# Reshaping a nanobody against a RelE/ParE family toxin

How does a binder grip a surface where charged and polar side chains mingle with a few oily ones? Each polar group it buries gives up water and needs a new partner, while each nonpolar patch offers a reward only if the shapes fit. Our site, on a type II toxin-antitoxin system RelE/ParE family toxin from a Poribacteria bacterium, poses this problem across loops, helices and a strand.

Target sequence: MAQARVVFYRERSGQVPIQKWLEDLPKQHRRKCQLAIENLQKVGHRLKHPHVHRLTDGIYELRTRFGTNQYRILYFWYGSTIAVLTHGIAKKSSAVPQNEVQRARRRKRDFEQNPSLHTQEIG

Starting nanobody (VHH): QVQLQESGGGVVGPGGSLRLACAFSGRGFSKYNMAWFRQTPGEERDFVAAIRPVNNITSYGDFVEGRFTITRDNAKNTVNLQMNFLKPEDTADYYCAAIDSRGFSSGREYWGQGTQVTVSS

The predicted pose of the binder on its target:
Amino acid sequence: MAQARVVFYRERSGQVPIQKWLEDLPKQHRRKCQLAIENLQKVGHRLKHPHVHRLTDGIYELRTRFGTNQYRILYFWYGSTIAVLTHGIAKKSSAVPQNEVQRARRRKRDFEQNPSLHTQEIG
Amino acid sequence: QVQLQESGGGVVGPGGSLRLACAFSGRGFSKYNMAWFRQTPGEERDFVAAIRPVNNITSYGDFVEGRFTITRDNAKNTVNLQMNFLKPEDTADYYCAAIDSRGFSSGREYWGQGTQVTVSS
């Protein structure tokens, strides 16, 4: 089975950006994002356009929407089987802002230096 | 109901020391990730220090540069921040936070009211 293990990025402080972001979404919107995450877990690396898009330096965006609201969840792979979700974005334009991509790159670097410190298990 | 109360703030000269304390009331202190943050007016809170509920593993913001030490006492439900070699740049309101470290809660965070630290010549 080629499923992925999905974890959330945890900051050194103990805060979990994606978890807080999901909780701040309206219930129906949150459920759409959760379904996208579940699909990533089930399909793993085989999840392709239009559901994901590769950005730069191993950063990926997981894509979903509810009505006119377009959501992106930035993530990266650790090893062959772990997908690490850094944070979520409500997209206002056709592209993920470059500062958000850089934030994901910093979180990837921090995670790779100390995975256990930066891992939040989700289930 | 979790409540946090900071103390120990004050005015000190450059190079001085202060010891902040955070009193936790409520259930389950030993299971929370405890942290200190600081904030100047008009800015976002900056991470200062955290101490995990398991193995008391600590982490610090880069600006700390070895000058601060966070400790916890699960018997007294307290967290302390020993601050040495204080600089004017350390002037801020310091906040204690209790952060649920498990994935079952919705990222719940509890915050104290803050204690002011002022470092001035």

All structures and binding effects here come from computation, not experiment. Residues are numbered sequentially along each chain, without antibody numbering. Every swap is in the binder, and each variant is built on and compared with the reference, the best design so far.

## 1. Position 104

Q: Binder F104, in CDR3, has no steady contact with the target. Rate F to W at position 104: helps, hurts, or neutral?

A: It is predicted to help, and becomes the reference. W104 packs against target F8, Q34, I37 and I122, so the larger ring probably reaches a mostly nonpolar patch that F misses. Binder R108 also gains a salt bridge with target E23.

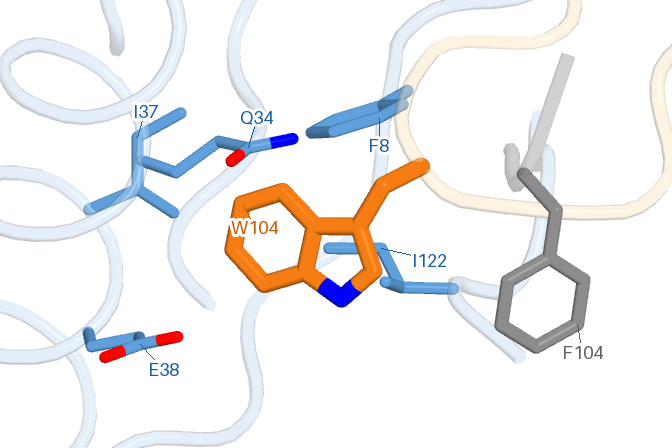
F to W at position 104 near target F8, I37 and I122, with the old binder laid onto the new pose (old side chain gray, new orange, target blue). Here and below, any dashes link polar atoms that lie close in one sampled model; some don't hold up in repeat predictions, and the text doesn't count them.

## 2. Positions 33 and 103

Q: In CDR1, N33 hydrogen-bonds to target R10 and the S13 backbone; in CDR3, G103 bonds through its backbone to target Q19. Is N to T at position 33 with G to S at position 103 an improvement or a regression?

A: A predicted regression. Both new residues only graze the target, and W104 leaves target I37. The lost hydrogen bonds may explain it, though neither swap is isolated.

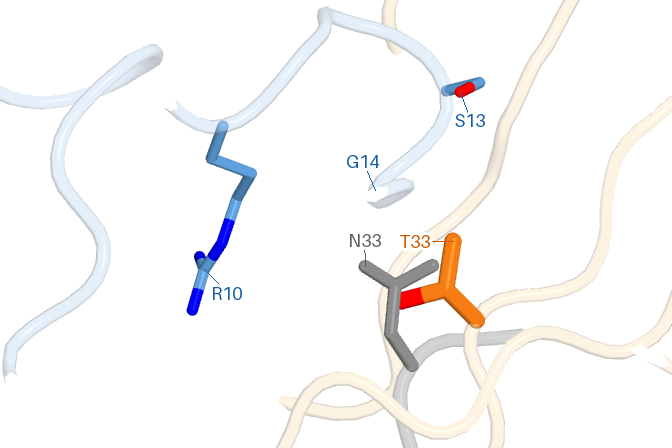
N to T at position 33, beside target R10, S13 and G14.

## 3. Positions 105 and 108

Q: In CDR3, S105 brushes the target around Q19 and E23, and R108 pairs with target E23. Should I expect S to K at position 105 with R to V at position 108 to leave binding intact, or change it?

A: Expect a large change for the worse. No reliable pose emerges, so the cause is uncertain. V cannot form the salt bridge, and K may crowd its neighbours.

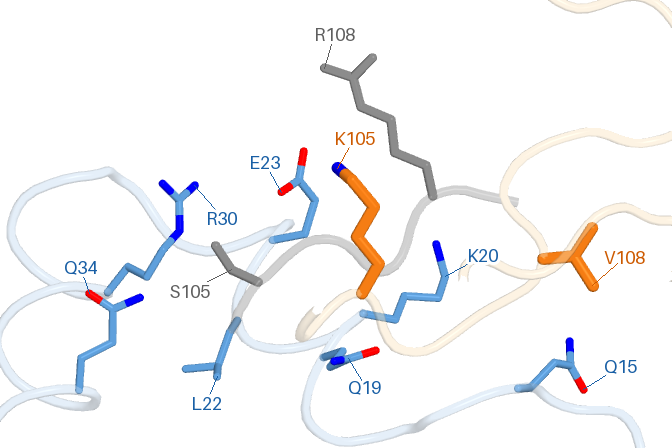
S to K at position 105 and R to V at position 108, laid onto the earlier pose near target Q19, E23 and R30.

## 4. Position 52

Q: R52, in CDR2, lies against the like-charged target R10 and bonds to the target S116 backbone. Does R to K at position 52 help, hurt, or do neither?

A: It hurts the prediction badly. K52 keeps those contacts, charge conflict included, and adds a bond to the target T119 backbone, while R108 loses its salt bridge. The contacts do not explain so large a drop.

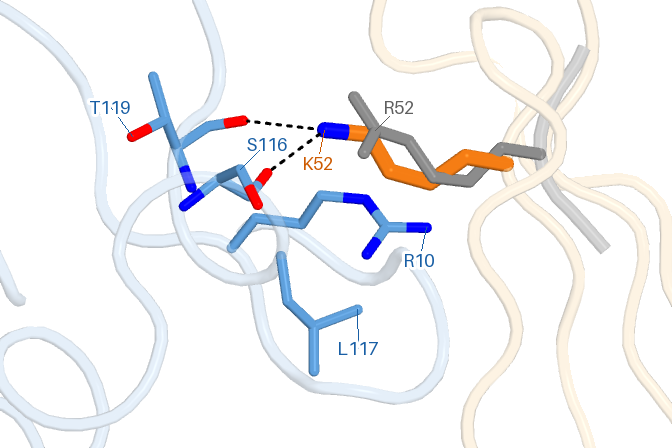
R to K at position 52, near target R10, S116 and T119.

## 5. Positions 107 and 108

Q: CDR3's G107 skims target Q19, K20 and E23, while R108 pairs with that E23. Is G to L at position 107 with R to K at position 108 an improvement or a regression?

A: Neither; predicted binding is on par, and the reference stays. L107 rests on target Q19 and K20, but K108 holds no steady contact. Gains and losses, here and elsewhere, may cancel.

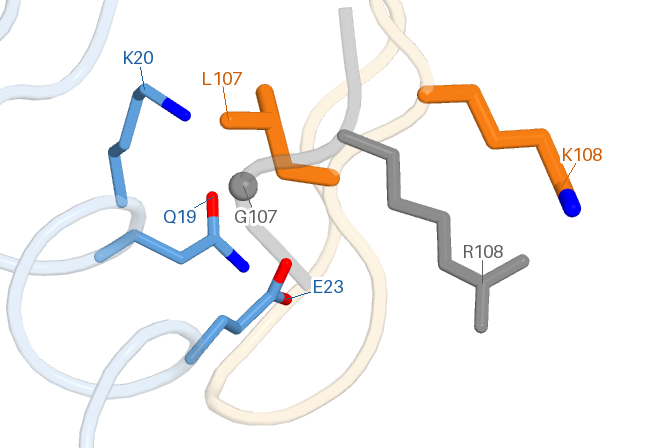
G to L at position 107 and R to K at position 108, by target Q19, K20 and E23.

## 6. Positions 99 and 106

Q: In CDR3, I99 packs on target G14 and Q15, and S106 grazes target Q19 and E23. Will I to N at position 99 with S to Y at position 106 leave binding intact?

A: Predicted binding changes for the worse. N99 bonds to the target G14 backbone and Y106 packs on target Q19 and E23. These gains apparently fail to offset losses, including R108's salt bridge.

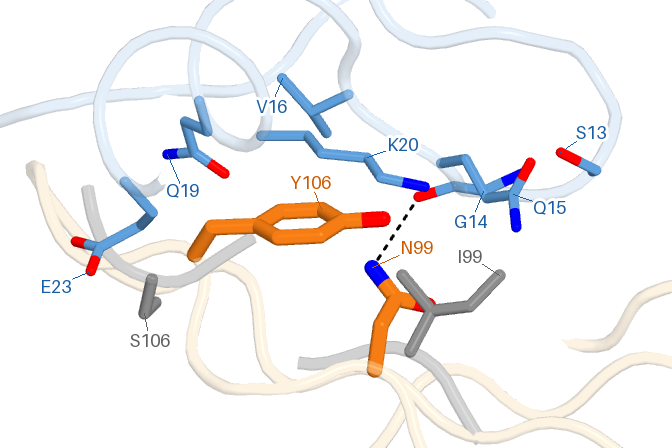
S to Y at position 106 and I to N at position 99, near target G14, Q15, Q19 and E23.

## 7. Positions 52 and 103

Q: R52 touches target R10 and S116, and G103 bonds to target Q19. How would you rate R to K at position 52 with G to S at position 103?

A: The pair is predicted to hurt greatly, leaving no trustworthy pose. K52 already fares very poorly alone, so this says little about S103.

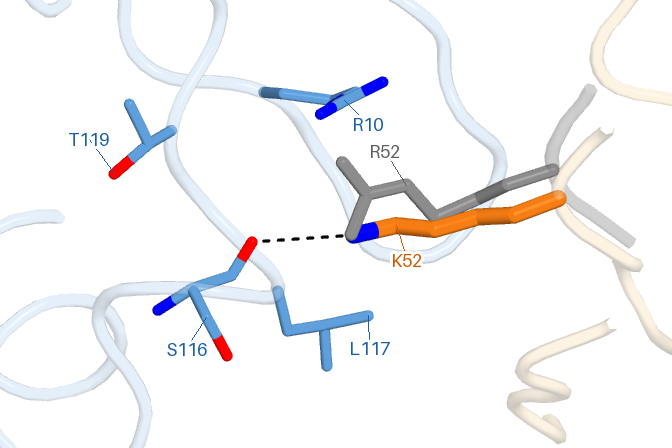
R to K at position 52, with target R10, S116 and L117.

## 8. Positions 103 and 109

Q: G103 bonds to target Q19; E109, also in CDR3, bonds to target Q15 and lies against K20. Is G to L at position 103 with E to R at position 109 an improvement or a regression?

A: A large predicted regression, with no dependable pose. R109 may repel target K20, or L103 may strain the loop.

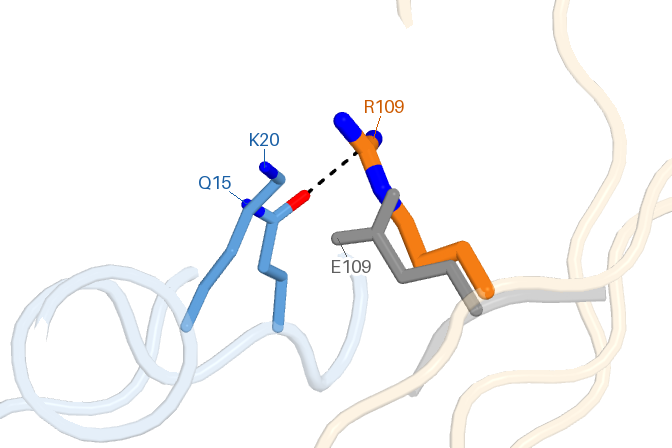
E to R at position 109, near target Q15 and K20.

## 9. Position 99

Q: I99 packs on target G14 and Q15. Should I expect I to N at position 99, alone, to change binding?

A: Yes, expect it to worsen. N99 bonds to the target G14 backbone and still touches Q15, but E109 loses its bond to target Q15, and R52 its bond to target S116. Nonpolar packing seems more valuable here than a new hydrogen bond.

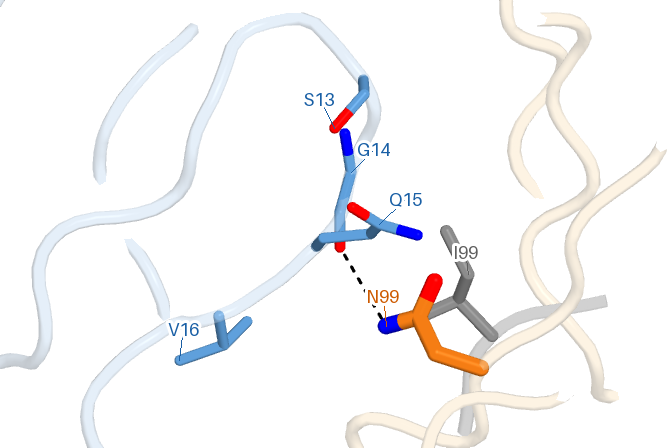
I to N at position 99, beside target G14 and Q15.

## 10. Position 106

Q: S106 makes only glancing contact with target Q19 and E23. Rate S to L at position 106: helps, hurts, or neutral?

A: It hurts predicted binding. L106 packs on target E23 and R30, and R108's salt bridge disappears, as it does in the Y106 variant. Bulk here may disturb the arrangement around target E23.

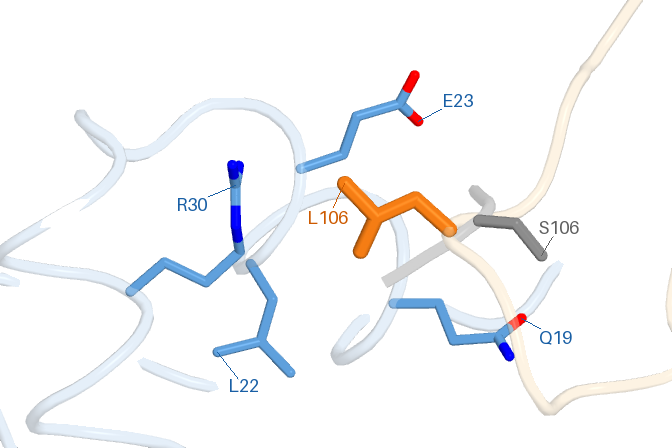
S to L at position 106, near target E23 and R30.

## 11. Positions 99 and 101

Q: I99 covers target G14 and Q15, and CDR3's S101 bonds to target Q19 and Q120. Is I to G at position 99 with S to D at position 101 an improvement or a regression?

A: A steep predicted regression, without a credible pose. G removes packing and D may bury a charge; either could be responsible.

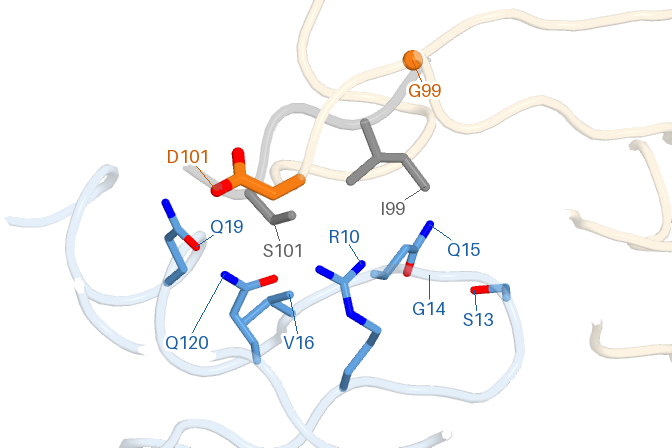
S to D at position 101 and I to G at position 99, near target G14, Q15, Q19 and Q120.

## 12. Positions 103 and 107

Q: G103 bonds to target Q19, and G107 skims target Q19, K20 and E23. Will G to R at position 103 with G to T at position 107 leave binding intact?

A: No, predicted binding falls sharply. R103 keeps the backbone bond, and T107 bonds to target Q19 and E23. However, N33, R52 and W104 lose contacts with target S13, S116 and I37 respectively, suggesting that local gains unsettle the wider fit.

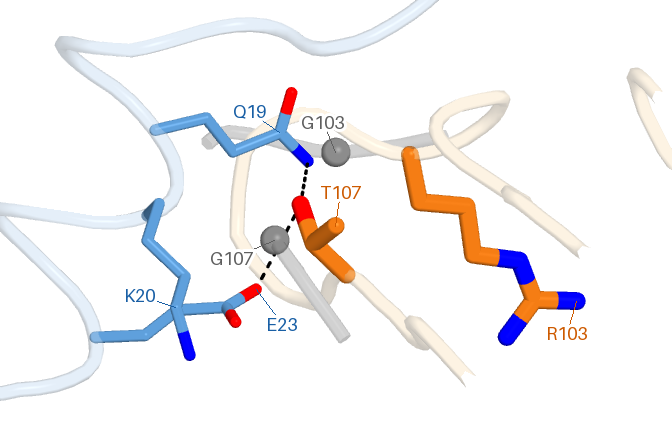
G to T at position 107 and G to R at position 103, by target Q19, K20 and E23.

## 13. Positions 35 and 59

Q: A35, in CDR1, grazes target S13; S59, in CDR2, bonds to the target R12 backbone. Does A to S at position 35 with S to G at position 59 help or hurt?

A: It is predicted to hurt badly. S35 gains a bond to the target S13 backbone, but G59 has no lasting contact. Losing the hold on target R12 is a plausible cause, though untested alone.

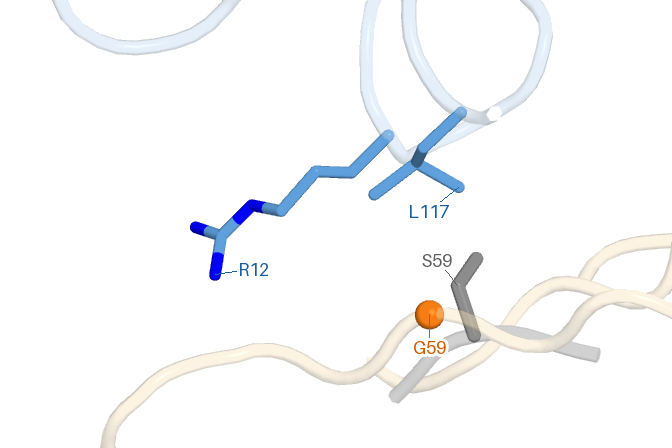
S to G at position 59, near target R12 and L117.

## 14. Position 33

Q: N33 bonds to target R10 and the S13 backbone. Is N to E at position 33 an improvement or a regression?

A: A large predicted regression, with no reliable pose. Although an acid near target R10 looks attractive, E is longer and cannot donate a hydrogen bond as N does, which may spoil the fit.

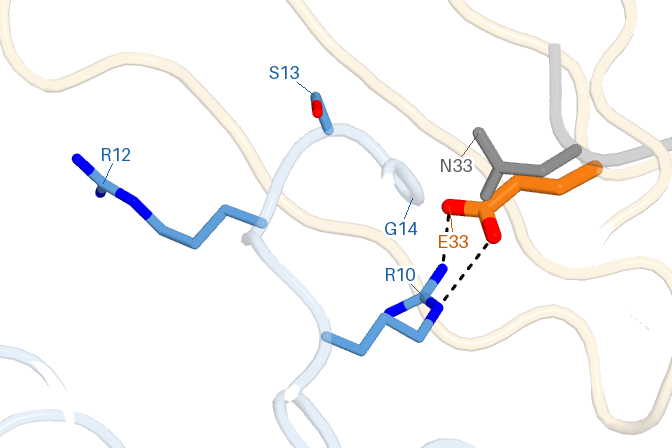
N to E at position 33, near target R10, S13 and G14.

## 15. Positions 52 and 107

Q: R52 meets target R10 and S116, while G107 skims target Q19, K20 and E23. Should I expect R to I at position 52 with G to Y at position 107 to change binding?

A: Yes, expect a change for the better; this variant becomes the reference. I52 packs on target R10 without a charge conflict. Y107 lies across target V16, Q19 and K20 and bonds to the V16 backbone. Either swap, or both, may supply the gain.

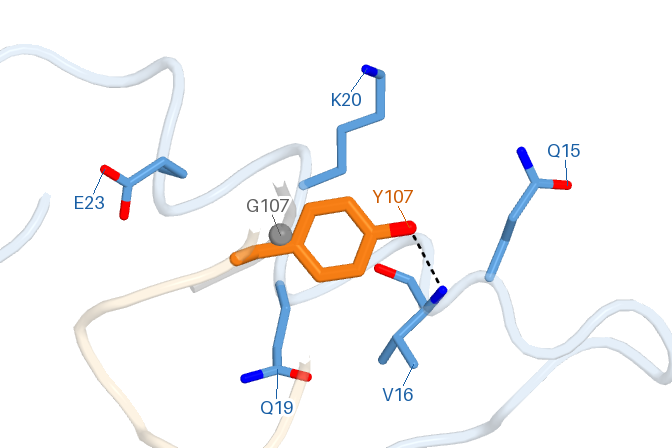
G to Y at position 107, near target V16, Q19 and K20.

## 16. Positions 50 and 107

Q: A50, in CDR2, packs on target S13, and Y107 covers target V16, Q19 and K20. Rate A to R at position 50 with Y to D at position 107: helps, hurts, or neutral?

A: It hurts the prediction severely, and no convincing pose remains. R may overfill a tight space, while D gives up the ring's packing.

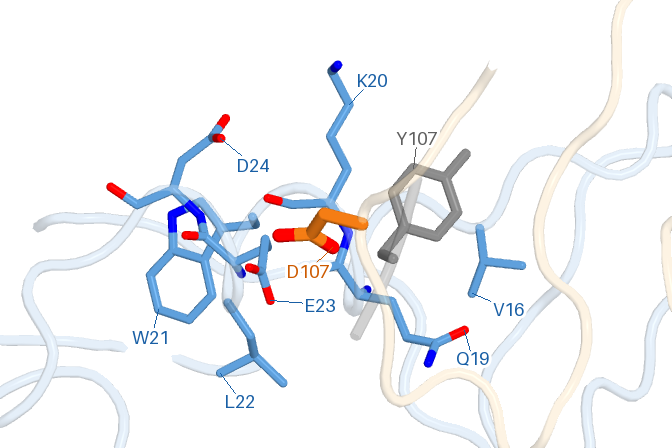
Y to D at position 107, laid onto the earlier pose near target V16, Q19 and K20.

## 17. Positions 52 and 106

Q: I52 packs on target R10, and S106 grazes target E23. Is I to F at position 52 with S to G at position 106 an improvement or a regression?

A: A predicted improvement, and the new reference. F52 spreads over target R10, S13 and G14, and G106's backbone bonds to target E23, although W104 stops packing on target Q34. Broader ring contact and a closer backbone approach may both contribute.

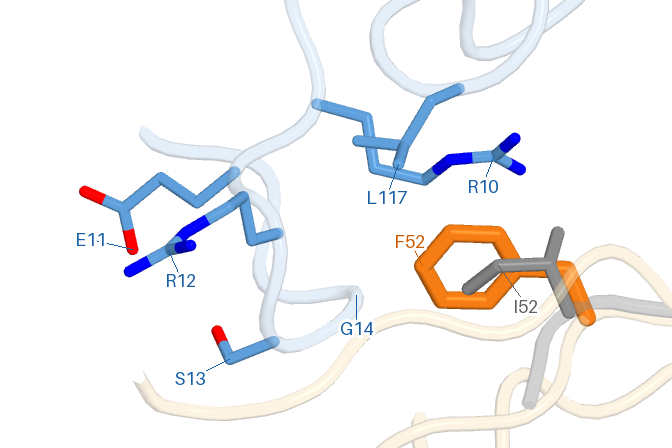
I to F at position 52, beside target R10, S13 and G14.

## What this target wants

The best design is variant 17, carrying F52, W104, G106 and Y107. Its modelled interface is confident, and its predicted binding is far better than the start's.

Final sequence: QVQLQESGGGVVGPGGSLRLACAFSGRGFSKYNMAWFRQTPGEERDFVAAIFPVNNITSYGDFVEGRFTITRDNAKNTVNLQMNFLKPEDTADYYCAAIDSRGWSGYREYWGQGTQVTVSS

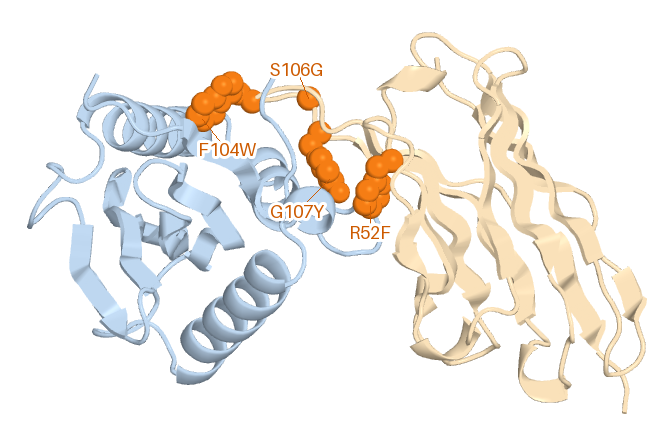
The final complex, target pale blue and binder pale orange, with side chains changed from the start as orange spheres.

The predictions favor aromatic binder side chains at three places: W104 on target F8, I37 and I122; Y107 on target V16, Q19 and K20; and uncharged F52 against target R10. Only W104's benefit is shown alone.

Around the target loop from R12 to Q15, they favor keeping the binder's amide N33, small A50, hydrogen-bonding S59 and nonpolar I99. Binder F37, F47, Y60 and D62 also hold this loop, but are untested. In CDR3, the models favor keeping S101 and G103 for target Q19, a small residue at 106 beside target E23, and acidic E109 for target Q15 and K20.

The predictions argue against K at 52, E at 33, N at 99 and bulk at 106. Every variant replacing G103 also fares worse, though always alongside another swap. Above all, they favor judging a new contact by what it costs the rest of the interface.